Fitting a nanobody to a Dabb family protein

The site on this Dabb family protein from Aeromonas simiae poses a problem of mixed chemistry. Its helices and strands place greasy side chains among charged and polar ones, and a binder has to cover the former without leaving the latter short of water or bonding partners.

Target sequence: MIRQILLIEFAPATQSAEVAALRSAFLALPRQVPGVLSVECGIGDRPQEQGFSHSVLLTFADEAARLRCLNHPDRLALEAQLSRCTSRLAVFDYTLYPDDRVGTEQGG

Starting nanobody: QVQLQESGGGLVQAGGSLRLSCAASGNISGIKVMGWYRQAPGKEREFVAAIATNGTTNYADSVKGRFTISRDNAKNTVYLQMNSLKPEDTAVYYCASGLREYWGQGTQVTVSS

A model of the two together, with the target as the first chain:
Amino acid sequence: MIRQILLIEFAPATQSAEVAALRSAFLALPRQVPGVLSVECGIGDRPQEQGFSHSVLLTFADEAARLRCLNHPDRLALEAQLSRCTSRLAVFDYTLYPDDRVGTEQGG
Amino acid sequence: QVQLQESGGGLVQAGGSLRLSCAASGNISGIKVMGWYRQAPGKEREFVAAIATNGTTNYADSVKGRFTISRDNAKNTVYLQMNSLKPEDTAVYYCASGLREYWGQGTQVTVSS
């Protein structure tokens, strides 16, 4: 499995409708792209110490699924919008091996 | 590793035109959006324009109608055509990947009145 983490600070002029549209587009990706297993969108609910206010966590089945997502028209539109409406953006992609996680009573 | 190299900056009279280029090299297969940002002295870096591999574009309101972003996918190069330049367009222009993983070194654009 492959994970992608995005940390987002929106530009001050970004409207709430733009934020909502980005959220909806991210959450739609699992239905549109084979092998996108999950998408989680978070809003920071603590004092913002590093300026980021929002997060996205994507989980892909494998590298082929990640590449299908990155080439998908809806993902391309998302990335172009992120370029426009964010003042800061950090991204981190990694392979999640079985030994990299420990859960408690959680079903997959 | 990815390298982004800007070119085409310089000094131009108000009302003039410049064309910036950004050549991307290295392992660029994951980079699907490229953008231009600019920073004037004493100001925060601001978005100018972005283009996706499928041709989808976005522009800052301050440059719409004057600037055009384009790309040559075969050359992995993105262009910014800047027309009707104004003194307020004076800045260092940076090329960046859409997720801001990679940045160029910047190219100076100076528009004299």

Residues are numbered sequentially along each chain, not by an antibody scheme. Every structure and every verdict on binding here comes from computation rather than measurement.

At the start, the binder's CDR1 and CDR2 loops lie against the target's helical residues between L70 and R84, while CDR3 reaches the strand residues L89 and V91. Each round mutates the best design so far, called the reference.

Round 1 makes I28T and R100Q, and my read is a probable gain in affinity. Binder position 28, in CDR1, has no steady contact before or after. In CDR3, Q100 keeps the arginine's hydrogen bonds to target T86 and its packing against L89, adding a bond to the L89 backbone and contact with R88. Binder E101 loses touch with target V91. An amide is well suited to pairing with a strand's backbone, though neither mutation is tested alone here. Both are carried forward.

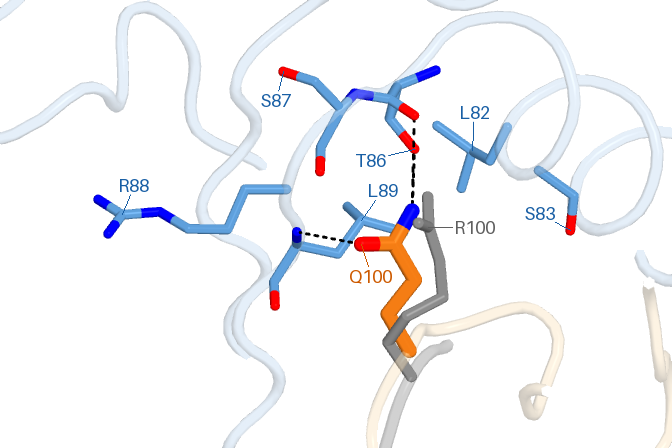
R100Q beside target T86, R88 and L89, with the old side chain gray, the new one orange and the target's residues blue. The close-ups each come from a single predicted structure, whose polar contacts are dashed; the text goes by what most predictions agree on, which may be fewer bonds.

In round 2, the binder with K32L should bind about as avidly as the reference. In CDR1, the lysine rests against target L70 and L76 and hydrogen-bonds to N71. Leucine touches all three without the bond, and binder E101 regains target V91. Nonpolar packing may offset the lost bond. The reference keeps K32.

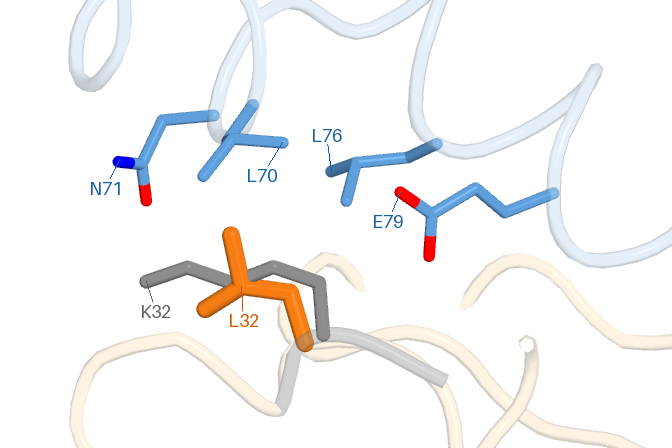
K32L beside target L70, N71 and L76.

The short version for round 3, K32A with N58Q: likely much worse binding. A32 holds target L70 but loses N71 and L76. In CDR2, position 58 gives up a hydrogen bond to target Q81 and contact with R84, settling against L76 and A77. The whole binder shifts, and its V33 leaves target E79 and A80. Either mutation could be responsible, and neither is kept.

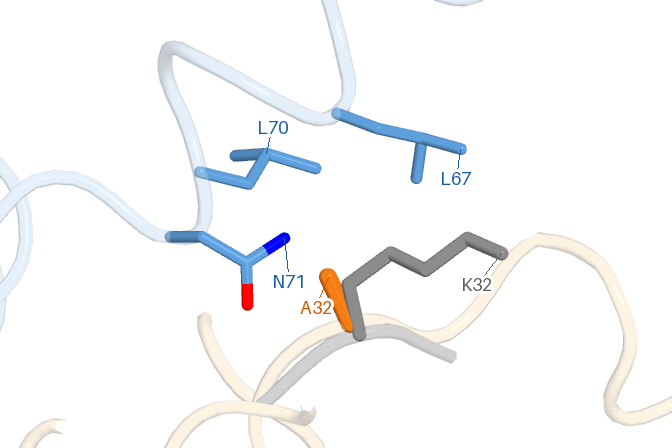
K32A near target L67, L70 and N71, with the old binder laid onto the new pose.

My read on round 4, V33Y, is probably a large loss in affinity. The CDR1 valine fits against target E79 and A80, whereas the tyrosine variant cannot be placed reliably on the target. A plausible inference is that the ring is too bulky so close to the helix. V33 stays.

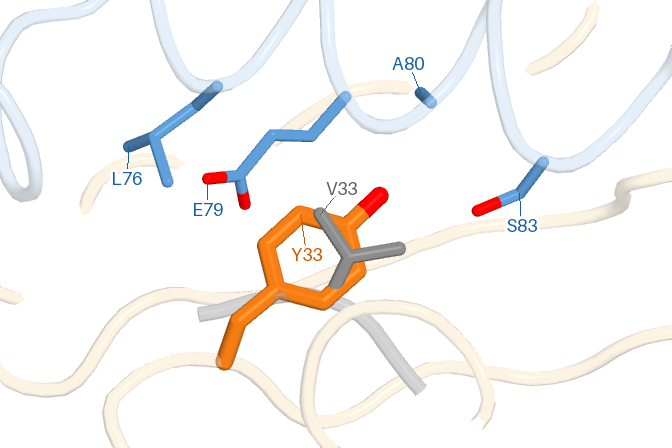
V33Y beside target L76, E79, A80 and S83.

With L99Q in round 5, the binder should hold the target far less avidly than the reference does. This CDR3 leucine lies against target E79, L89 and V91. Glutamine offers a polar amide to that largely greasy patch, which may be why no dependable binding arrangement emerges. The mutation is dropped.

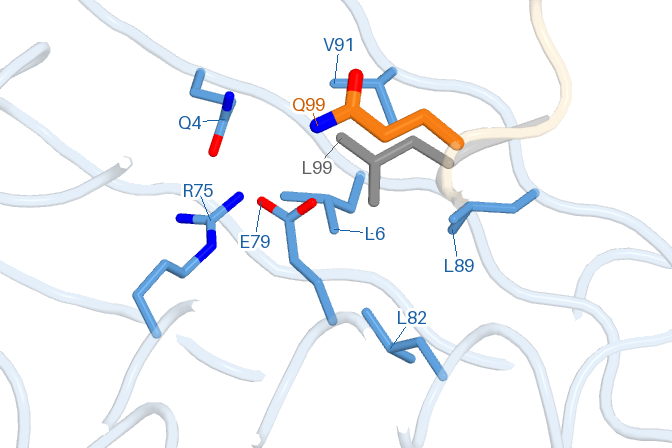
L99Q among target L6, E79, L89 and V91.

Round 6 pairs Y59V with L99P, and in short, binding is likely much worse. In the reference, the backbone of CDR2 residue Y59 hydrogen-bonds to target R84, but the variant's placement is too uncertain to assign contacts. Proline lacks leucine's reach and constrains the loop, though its effect cannot be separated from that of Y59V. Both are discarded.

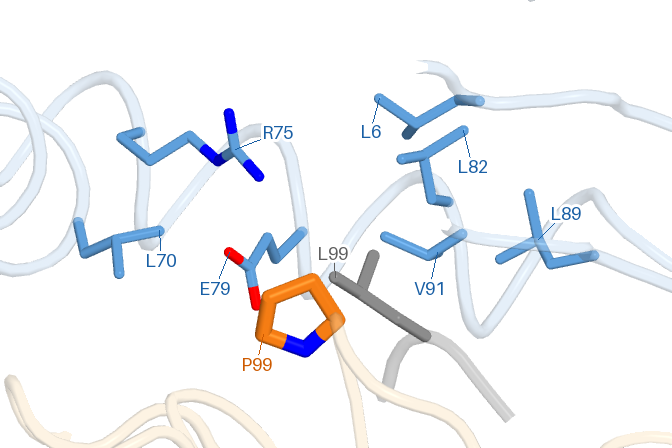
L99P laid onto the earlier pose, near target E79, L89 and V91.

For T53R with L99D in round 7, my read is a probable steep fall in affinity. Binder T53, in CDR2, only grazes target L76, while L99 sits against the strand patch. With both positions charged, the model finds no convincing fit, so there are no new contacts to interpret. The reference stands.

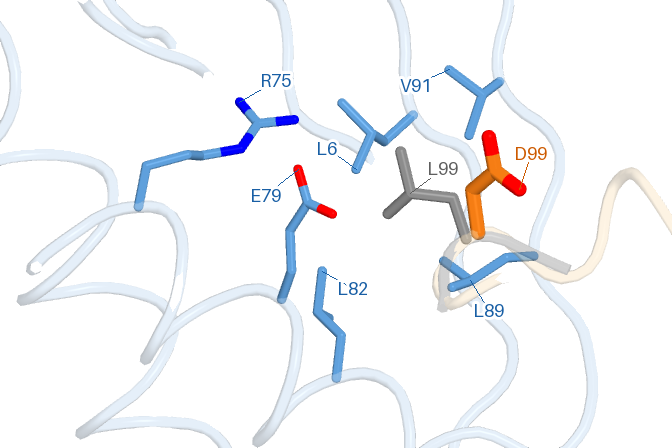
L99D laid onto the earlier pose, near target L6, E79 and V91.

Round 8 tries L99D alone, and this binder should bind far less avidly than the reference. Again its position on the target is unresolved, so the aspartate is enough to do the damage without T53R. It would put a negative charge beside target E79 and against nonpolar L89 and V91, probably a poor match on both counts. L99 stays.

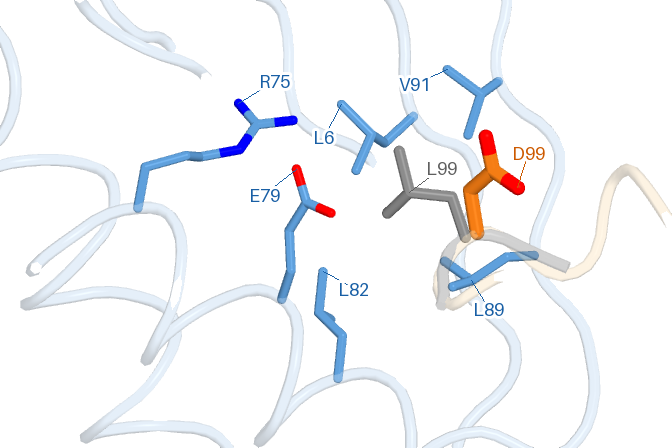
L99D laid onto the earlier pose, with target R75, E79, L82 and L89.

The short version for round 9, N58E: likely better binding. The asparagine hydrogen-bonds to target Q81 and touches R84. Glutamate lies along A80, Q81 and R84 and forms a salt bridge with that arginine. Binder T56 also gains target A77, while binder Y59 and D61 lose their hydrogen bond and salt bridge, respectively, to R84. Position 58 seems the better place from which to meet this positive charge. E58 joins the reference.

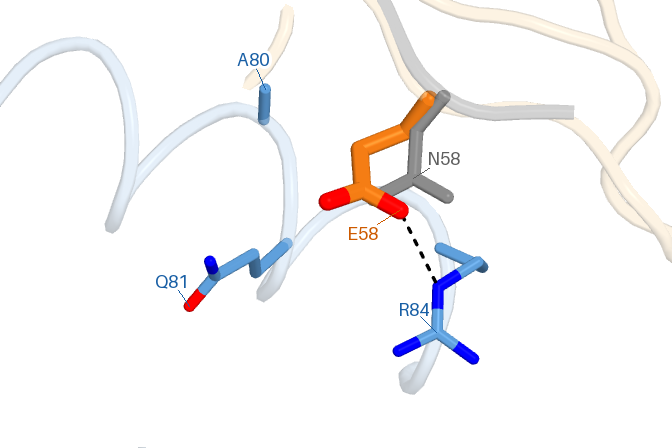
N58E beside target A80, Q81 and R84.

In round 10, the binder with N54P and Y59L is expected to bind much less avidly than the reference. Proline loses the contact that CDR2 residue N54 makes with target L76. L59 bonds through its backbone to target R84, which Y59 now only brushes. Binder D61 regains its salt bridge to R84, but binder K64 brings a like charge close, and K32 loses target L70 and N71. The losses along the helix may outweigh the gains, and neither mutation is kept.

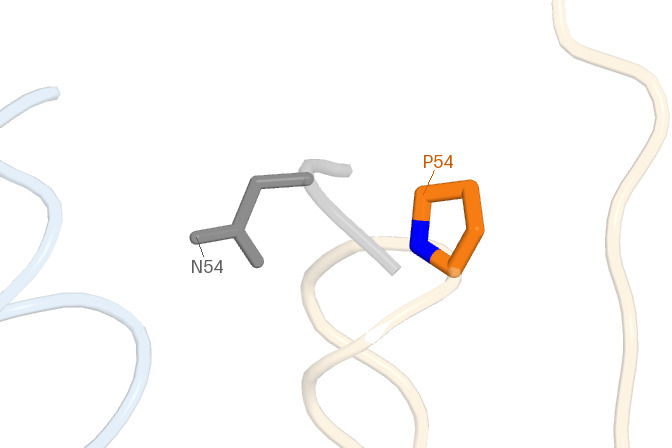
N54P, with the old binder laid onto the new pose.

Here's my read on round 11, K32Y: probably a gain in affinity. Tyrosine packs against target L70, N71 and L76, and binder T53 takes over the lysine's role of hydrogen-bonding to N71. Binder V33 gains target L76 and binder L99 gains target L6, although framework Y37 loses its bond to the target's S83 backbone. The broad ring may cover the two leucines better and help seat the neighboring loops. Y32 is carried forward.

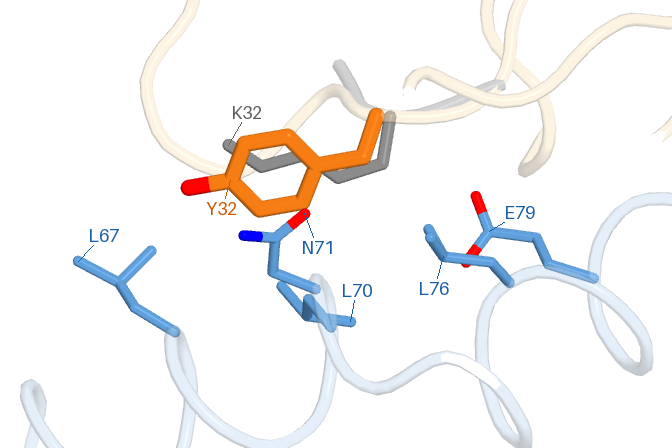
K32Y beside target L67, L70, N71 and L76.

The short version for round 12, G98K: likely far worse binding. The CDR3 glycine hydrogen-bonds through its backbone to target S83, whereas lysine makes no lasting contact. The binder shifts, pulling its V33 off target L76 and A80 and its T53 off N71. This close approach probably leaves no room for a long side chain. G98 stays.

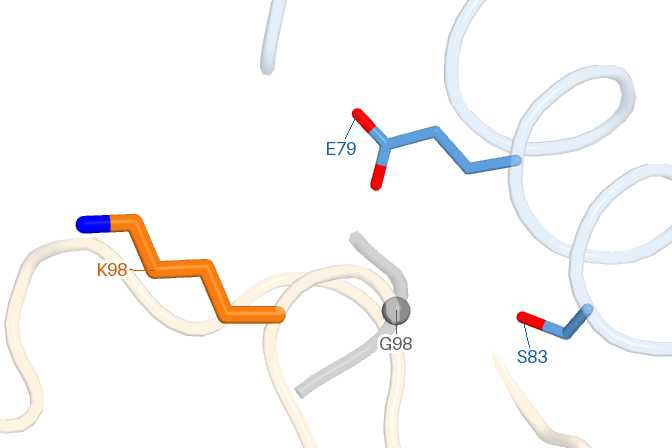
G98K beside target E79 and S83.

With S29D and Y32F in round 13, the binder should bind about as avidly as the reference. CDR1 position 29 just skims target L67 either way, and phenylalanine keeps the tyrosine's contacts with L70, N71 and L76. This suggests that the ring matters more than its hydroxyl. The reference is unchanged.

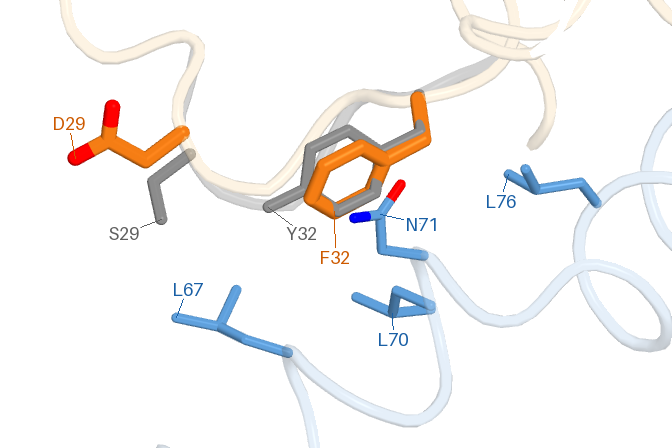
Y32F and S29D near target L67, L70, N71 and L76.

Round 14 is the reversion Q100R, and my read is probably no real difference in affinity. Both residues hydrogen-bond to target T86. Arginine gives up glutamine's hold on L89 and instead bonds to the backbone of L82, S83, T86 and S87. A richer network need not be a stronger one, and the tie cautions against crediting round 1 to glutamine alone. Q100 remains.

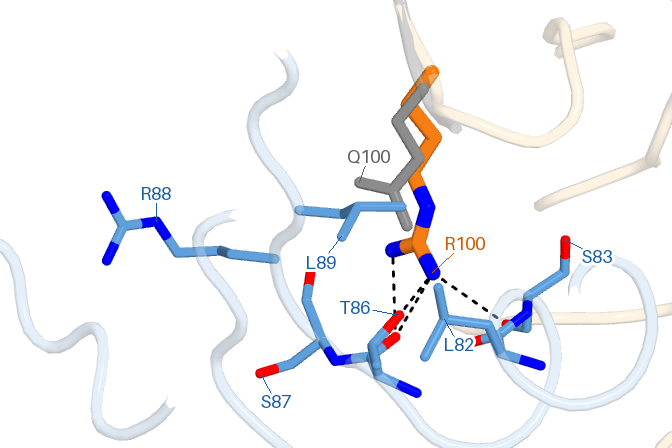
Q100R beside target L82, S83, T86, S87 and L89.

In brief, L99I in round 15 likely means much worse binding. Isoleucine keeps target E79 and V91 but loses L6, and binder E101 slips off V91. The two isomers are similarly greasy, so shape is the probable cause: isoleucine branches nearer the backbone and may fill this space less well. L99 is retained.

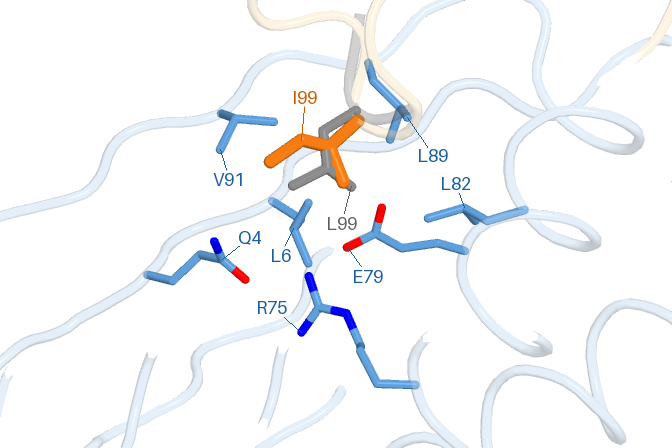
L99I among target L6, E79, L89 and V91.

In round 16, the binder with Y32H should bind far less avidly than the reference. Histidine still touches target L70 and L76 and now hydrogen-bonds to N71, and binder Y37 regains the target's S83 backbone. However, binder T53 loses N71 and binder V33 loses L76. A smaller, more polar ring may suit the leucines poorly, though the contacts hardly explain so large a drop. Y32 stays.

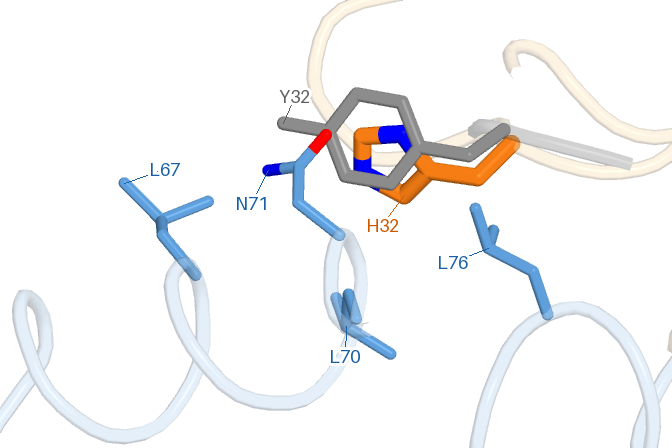
Y32H beside target L70, N71 and L76.

My read on round 17, Y32W with T53V, is probably a large loss in affinity. Tryptophan keeps the tyrosine's partners and adds target L67, while valine trades the threonine's hydrogen bond to N71 for contact with L76. Binder V33 and L99 lose target L76 and L6, respectively. The larger ring, the missing bond or both could be at fault, and the pair is set aside.

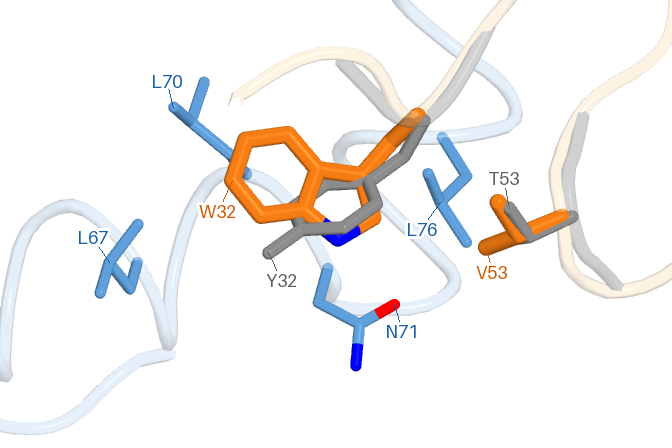
Y32W and T53V beside target L67, L70, N71 and L76.

The best design overall is the reference from round 11, carrying I28T, K32Y, N58E and R100Q. It is predicted to bind far better than the starting nanobody, and its interface is modelled with confidence.

Final nanobody: QVQLQESGGGLVQAGGSLRLSCAASGNTSGIYVMGWYRQAPGKEREFVAAIATNGTTEYADSVKGRFTISRDNAKNTVYLQMNSLKPEDTAVYYCASGLQEYWGQGTQVTVSS

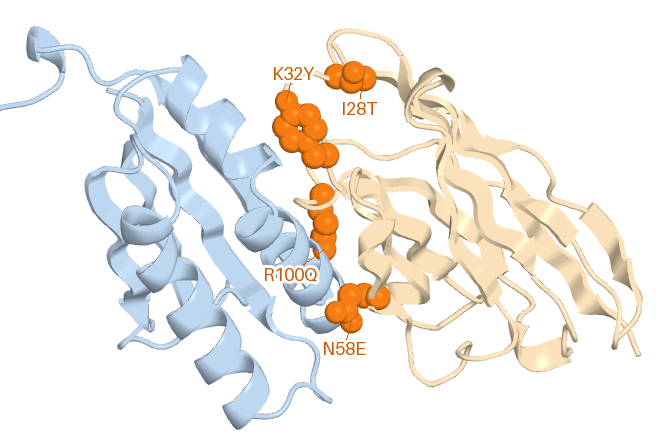
The whole final complex, with the target pale blue, the binder pale orange and the side chains that differ from the start as orange spheres.

For this target, the predictions favor a binder with tyrosine, or apparently phenylalanine, at position 32 to cover target L70 and L76, and with binder T53 alongside to bond to N71. They favor glutamate at binder position 58 opposite target R84, and specifically leucine at 99 against target L6, E79 and V91. Where the binder comes close to the helix, they favor a compact valine at 33 and glycine at 98. Position 100 accepts either glutamine or arginine, both long hydrogen-bond donors that can reach the target's backbone around T86.

The same predictions argue against bulky residues at 33 or 98, histidine at 32, and a polar, acidic or differently branched side chain at 99. Alanine or tryptophan at 32 and proline at 54 or 99 also deserve caution, although each is tried only alongside another mutation.